The target is a DinB-like domain-containing protein from Algoriphagus.

Target sequence: MKTLKQPKKGDYSNFFSTYLNKVSGEAYEKYILDQIDLLKELFNSKSDTWAETAYAEGKWTSKEVLGHILDTERIMAFRALCIARGEKSSLPGFDQDPYVLNARFGHVPVELLLKDFEIQRLSLISMLNILPPESLDMEGFANGNPITPRALLWIIPGHFEHHFNIFTEKY

Starting minibinder, 85 residues: MKLEEFAKEVYELVKGELKSNEEMKKRFEKALEEFVEKEGVQNVTMEKLAAFIFKEVEENGGHPVFLNVPESKVEKLLDKFKKDN

In silico complex, binder last:
């Protein structure tokens, strides 16, 4: 089981604290793998209607939130790679609303989204096993804010925890 | 800088993350003023302000994955506001 030390407070913008406060310890691979099972169990227990419904006007459907998670984790993994490879330029931000709108996640079977999530999580562990350990603390920039690969890697399960709690509390 | 001006300036920095209209602007500004009054000006850290902004974006604008707000600009504004009060 791959472990990973938590980032230090100075390794990320305060705007990421909401995600990073949802994770603890160093059992990174366990977080990554357990969340696959949590997501599958949740979506497999729900109807197609539930997956296509938002909990309130103006909010994404459950399936759109899943798609947003997929997009976000892929971008975070890309940022982690770039910074670990010495990228000093500020990596761009992204506007999540147009991404979800243009993705048309409602037309994608939930099974395919769940499979993509699993593949992405296994790819993430593989990438972490390849990254030189010393590269995890290289300082880079995303949307003008300082961040390290270590922080980005922990934001992935933290962002998942944030949305998973919303699934169970509001959807 | 007074509290009302601070709230307006913070709104201008974050409005791209909100579903911006005049009612949303007024609601955000009032909520921020109340937050500052409750905490006390000198007790508002950048971490607390960021958490407030995150919550307001999520409740009123969508899912704030990565706020497109430069933290350094918000921090400079907060520092100026705290210096003036």
């Amino acid at each position: 089981m791959k472990t990973l030390k938590q980032p230090k407070k100075g390794d990320y913008s305060n705007f990421f604290s909401t995600y990073l406060n949802k994770v603890s310890g160093e059992a990174y691979e366990k977080y990554i793998l357990d969340q696959i099972d949590l997501l599958k169990e949740l979506f497999n227990s729900k109807s197609d209607t539930w997956a296509e419904t938002a909990y309130a006007e103006g909010k994404w459907t459950s399936k759109e939130v899943l798609g947003h998670i997929l997009d976000t984790e892929r971008i975070m993994a890309f940022r982690a790679l770039c910074i670990a490879r010495g990228e000093k330029s500020s990596l761009p931000g992204f506007d999540q609303d147009p991404y979800v709108l243009n993705a048309r996640f409602g037309h994608v079977p939930v099974e395919l989204l769940l499979k993509d999530f699993e593949i992405q999580r296994l790819s993430l562990i593989s990438m972490l096993n390849i990254l030189p350990p010393e590269s995890l603390d290289m300082e880079g920039f995303a949307n003008g804010n300082p961040i390290t690969p270590r922080a980005l890697l922990w934001i992935i399960p933290g962002h998942f925890e944030h949305h998973f709690n919303i699934f169970t509390e509001k959807y | 800088m007074k509290l009302e001006e601070f709230a307006k300036e913070v709104y201008e920095l974050v409005k791209g993350e909100l579903k911006s209209n005049e009612e949303m602007k007024k609601r955000f500004e009032k909520a921020l003023e109340e937050f500052v009054e409750k905490e006390g000006v000198q007790n508002v850290t950048m971490e607390k302000l960021a958490a407030f902004i995150f919550k307001e974006v999520e409740e009123n604008g969508g899912h704030p994955v990565f706020l497109n707000v430069p933290e350094s600009k918000v921090e400079k504004l907060l520092d100026k506001f705290k210096k003036d009060n």

All structures and effects on binding here are predictions, plausible estimates that have not been measured.

## Trial 1: E17K

E17K ranks about level with the starting design, which is the first parent. Binder E17 sits in a loop with no lasting contact to the target, and the lysine only grazes target F94, D95 and Q96. The pose shifts: binder H63 and P64 gain packing, while binder F66 leaves target M76 and F94, and binder L67 leaves target F15. These gains and losses may cancel. The mutation is not kept.

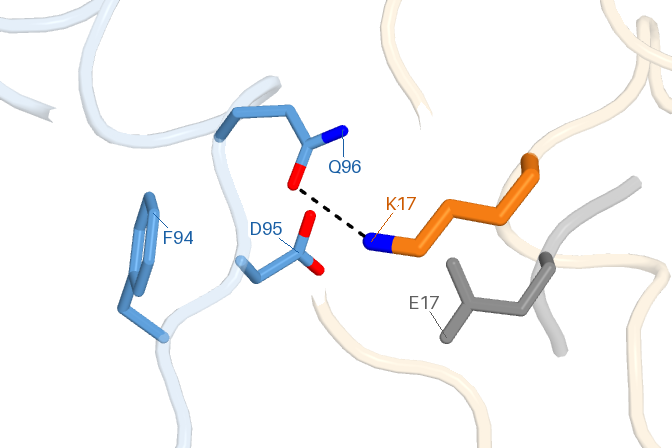
E17K with target F94, D95 and Q96; close-ups show the old side chain in gray, the new one in orange and target residues in blue. Each close-up shows one of several predicted models, with close polar atoms joined by dashes; the discussion ignores those that don't recur across predictions.

## Trial 2: F54G and V69L

Computed binding goes down with F54G and V69L. In binder helix 3, F54 lies against target T18, Y19 and H162, whereas glycine keeps only a faint touch on T18. In helix 4, L69 engages more than the valine, packing on target F15 and making a backbone hydrogen bond to target N145. The binder shifts, and its E58 loses the hydrogen bond to target H162. Losing the aromatic ring probably outweighs the leucine's gains, though neither mutation is tested alone. The parent stays.

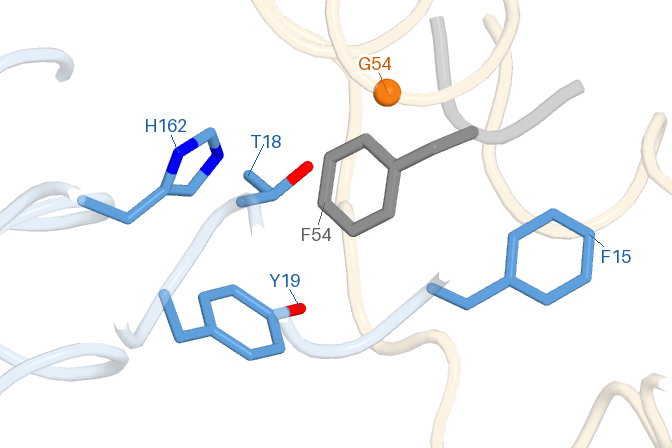
F54G with target F15, T18, Y19 and H162.

## Trial 3: E17K and N68D

E17K returns alongside N68D, and the pair ranks better. Binder N68, in helix 4, packs against and hydrogen-bonds to target N143. The aspartate holds N143 through a backbone hydrogen bond and adds a salt bridge to target R79. In the shifted pose, binder F66 gains contacts with target Y19, Q96 and I155, while binder K17 merely brushes target F94.

Since E17K alone leaves the ranking level, N68D is the likely source of the gain, perhaps because it offers the arginine a negative charge without added bulk. Both mutations enter the parent.

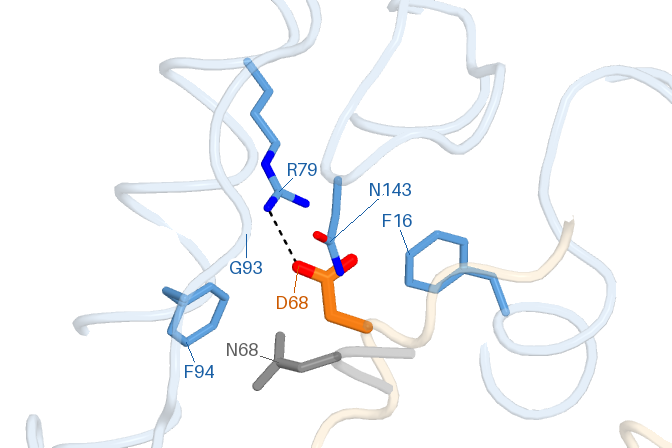
N68D with target F16, R79, F94 and N143, the old binder overlaid on the new pose.

## Trial 4: L13V and P70Y

With L13V and P70Y, computed binding goes up. Binder position 13, in helix 1, has no persistent target contact before or after. In helix 4, P70 lightly touches target N143 and N145, and the tyrosine touches target F15 just as lightly.

More changes elsewhere as the pose moves. Binder M46 and E47 settle against target N14 and S17 respectively, binder H63 gains a backbone hydrogen bond to target Q96, and binder F66 leaves target F16, Y19 and T72. The benefit may come from this repositioning, but cannot be assigned to either mutation. Both are carried forward.

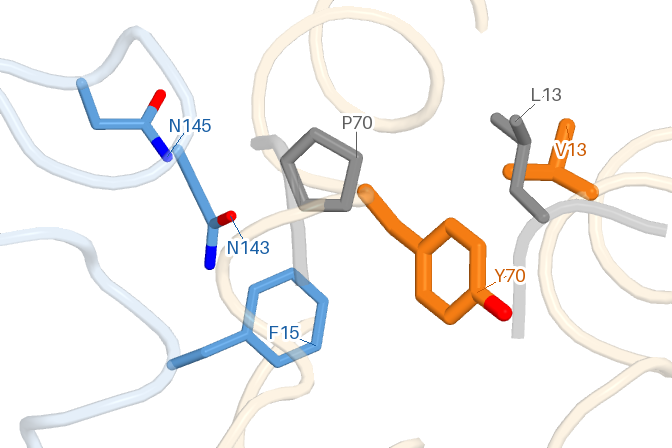
P70Y and L13V with target F15, N143 and N145.

## Trial 5: L18M

L18M ranks better and joins the parent. Neither leucine nor methionine at this binder loop position makes a sustained contact with the target, so the contacts do not explain the gain.

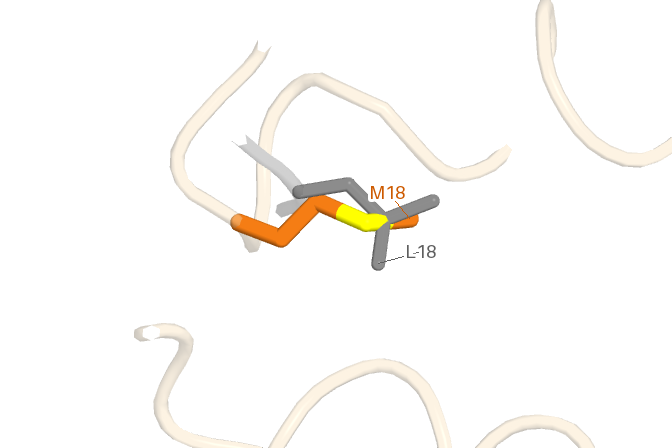
L18M, with no target residue near enough to draw.

## Trial 6: V65W

Computed binding drops sharply with V65W. Binder V65 sits in the loop between helices 3 and 4, where it rests against target Y19 and H159 and makes a backbone hydrogen bond to Y19. The variant cannot be placed reliably on the target, so its contacts are unknown. A site that fits a small branched side chain probably lacks room for an indole. Valine stays.

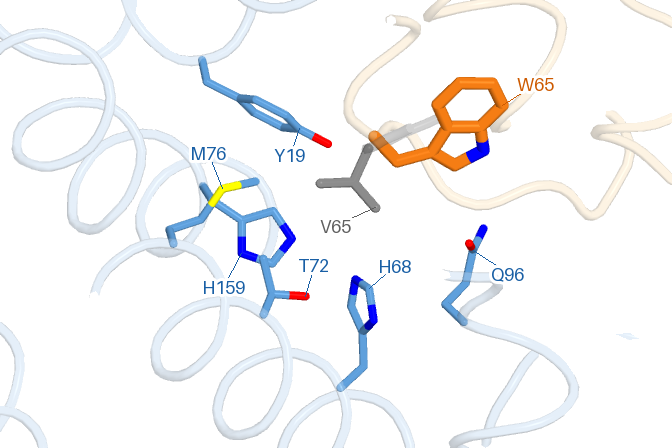
V65W overlaid on the parent's pose, with target Y19, H68, T72, M76, Q96 and H159.

## Trial 7: E56K

E56K leaves the ranking essentially unchanged. Binder position 56 belongs to helix 3, but neither residue engages the target, which may be why the charge reversal is tolerated. A new contact between binder K19 and target G58 brings no evident benefit, and the parent stands.

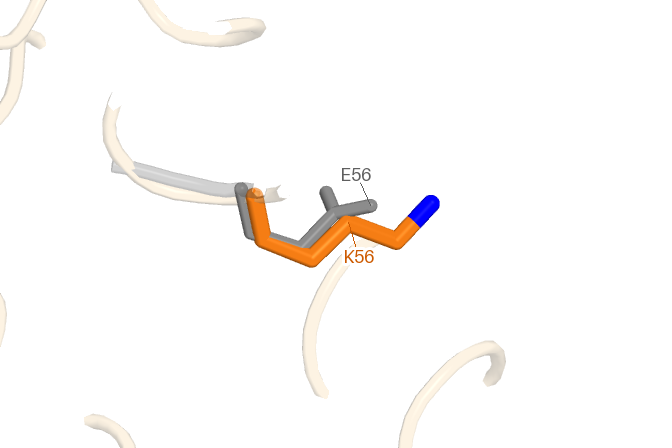
E56K, with no target residue within drawing range.

## Trial 8: R27K

R27K ranks about the same as the parent and is set aside. The swap preserves a positive charge in binder helix 2, and neither side chain has a regular partner on the target.

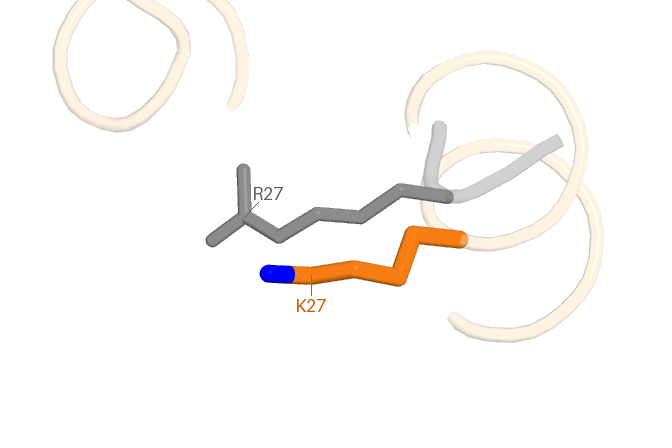
R27K, with no target residue close enough to appear.

## Trial 9: G16K

Computed binding holds roughly steady with G16K. This binder loop position stays off the interface even with a long, charged side chain. Elsewhere, binder V65 gains packing against target H68, to little apparent effect. The parent keeps its glycine.

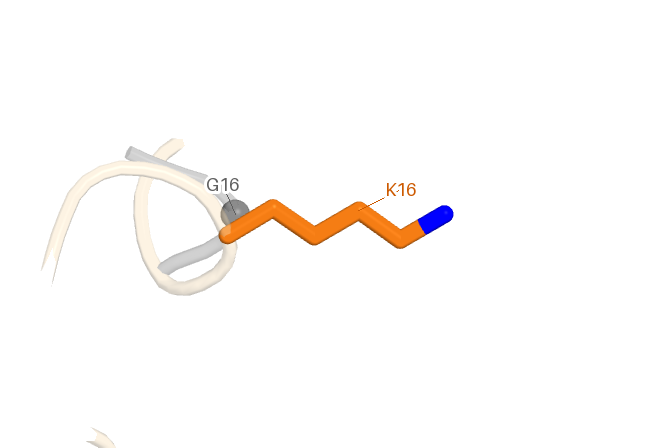
G16K, with no target residue near enough to show.

## Trial 10: E58L

E58L ranks worse. In binder helix 3, E58 both packs against and hydrogen-bonds to target H162. Leucine preserves the backbone hydrogen bond to target K59, but trades the H162 contacts for packing on target I166. Binder V65 also gains contacts with target H68 and Q96. The added packing apparently does not make up for a carboxylate that can pair with the histidine, and the mutation is dropped.

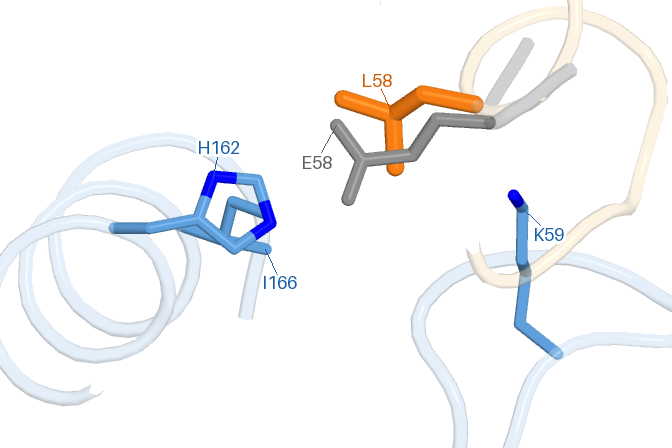
E58L with target K59, H162 and I166.

## Trial 11: S20E and N60D

Together, S20E and N60D rank far worse. Binder S20, in a loop, has no stable target partner, while the glutamate forms a salt bridge with target K59. Binder position 60, in helix 3, stays out of contact.

As the pose shifts, binder K17 pairs with target D97, but binder E58 loses its backbone hydrogen bond to K59 and approaches the like charge of target E169. Binder A50 and I53 also come away from target N14 and F15. The new salt bridges seem to come at the cost of the established interface, although the two mutations' roles cannot be separated. Neither is kept.

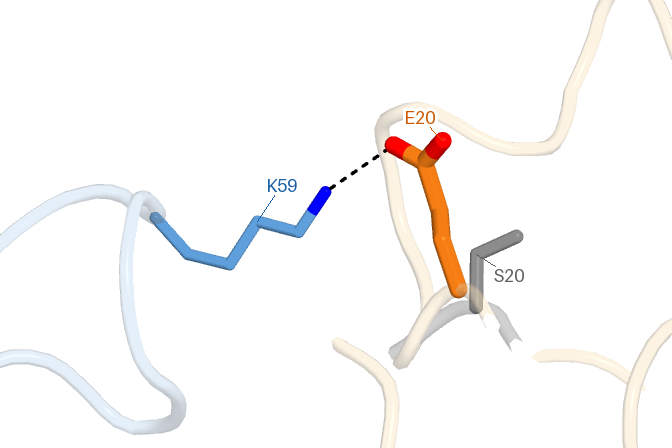
S20E with target K59, the old binder overlaid on the new pose.

## Trial 12: D68E

D68E sends computed binding steeply down. In this parent, binder D68 packs against target F16 and N143, hydrogen-bonds to N143 and makes a backbone hydrogen bond to target N145. Glutamate stays in touch with F16 and N145 but loses N143. The binder moves, separating its V65 from target Y19 and removing its E58 packing on target H162.

The charge is the same, so the extra methylene is the likely problem: the shorter asparagine and aspartate both engage N143. Aspartate stays.

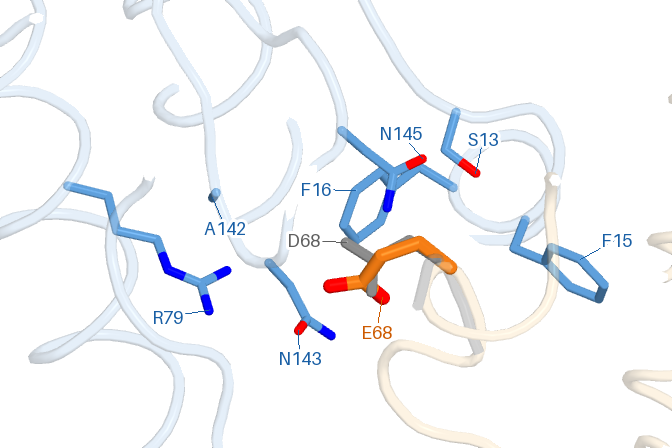
D68E with target residues including F16, R79, N143 and N145.

## Trial 13: E58Q and H63R

The combination of E58Q and H63R ranks much worse and is discarded. In the parent, binder E58 hydrogen-bonds to target H162, while binder H63, in the following loop, lies against target W60 and Q96 and hydrogen-bonds to target D97. No dependable pose emerges for the variant. Glutamine removes a charge, and arginine replaces a compact ring with a long cationic chain. Either or both could be responsible.

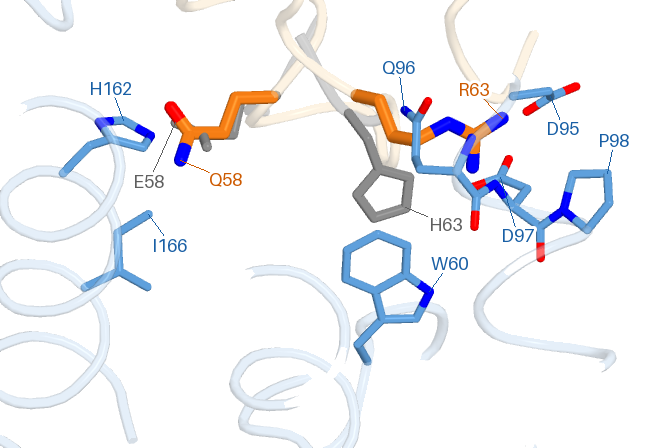
H63R and E58Q overlaid on the parent's pose, with target residues including W60, Q96, D97 and H162.

## Trial 14: F66M and E71P

Computed binding falls a long way with F66M and E71P. Binder loop residue F66 packs against target F94 and Q96, whereas methionine only skims target F15, Y19 and Q96. In binder helix 4, E71 hydrogen-bonds to target S13 and N14. Proline has no polar side chain to do this and rests on target F15 instead; it may also distort the helix.

In the altered pose, binder K17 gains salt bridges to target D95 and D97, but binder E47, A50 and I53 lose their respective contacts with target K9, N14 and F15. Both mutations plausibly contribute, and neither is carried forward.

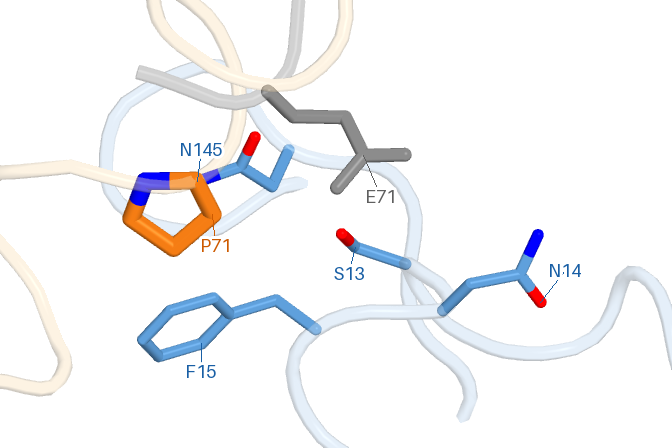
E71P with target S13, N14, F15 and N145.

## Trial 15: L67Q and V74K

L67Q with V74K ranks far below the parent, which is retained. Both positions are in binder helix 4, where L67 packs against target F15 and V74 just reaches it. The variant's placement is too uncertain to read new contacts. Polar side chains probably suit this aromatic ring poorly, though the effect of each mutation is unknown.

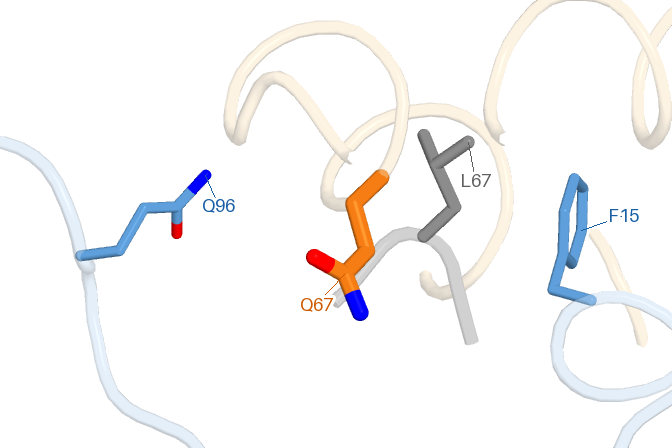
L67Q overlaid on the parent's pose, with target F15 and Q96.

## Final design

The best design is the parent from trial 5, carrying L13V, E17K, L18M, N68D and P70Y. It ranks far better than the start, and its interface is predicted with confidence.

Final sequence: MKLEEFAKEVYEVVKGKMKSNEEMKKRFEKALEEFVEKEGVQNVTMEKLAAFIFKEVEENGGHPVFLDVYESKVEKLLDKFKKDN

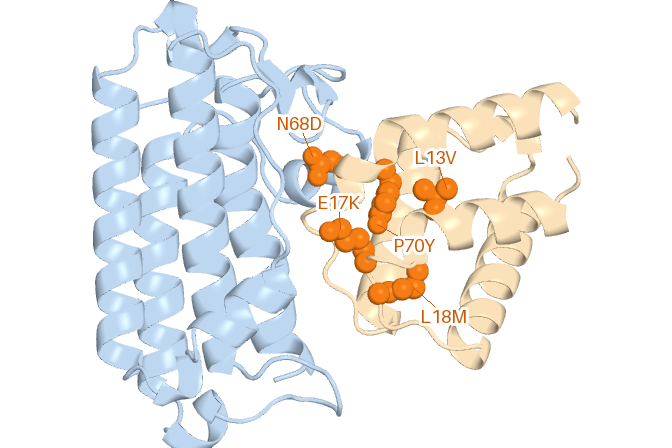
The final complex, with the target in pale blue, the binder in pale orange and side chains that differ from the start as orange spheres.

## What the target wants

The predictions favor a nonpolar surface around target F15, supplied by binder M46, A50, I53 and L67. They also appear to favor aromatic rings at binder 54, against target T18, Y19 and H162, and at binder 66, against target F94 and Q96. The evidence for positions 54, 66 and 67 comes only from paired mutations.

Single mutations give clearer preferences: compact valine over tryptophan at binder 65, beside target Y19; glutamate over leucine at binder 58, facing target H162; and aspartate over the longer glutamate at binder 68, beside target N143. The modelled interface also uses polar links from binder E47 to target K9, binder H63 to target D97, and binder E71 to target S13 and N14.

Lysine at binder 16, 17, 27 or 56 makes little computed difference on its own. The predictions argue against bulk at 65, extra length at 68, polar replacements for the side chains covering target F15, and peripheral salt bridges gained at the expense of helix 3 packing.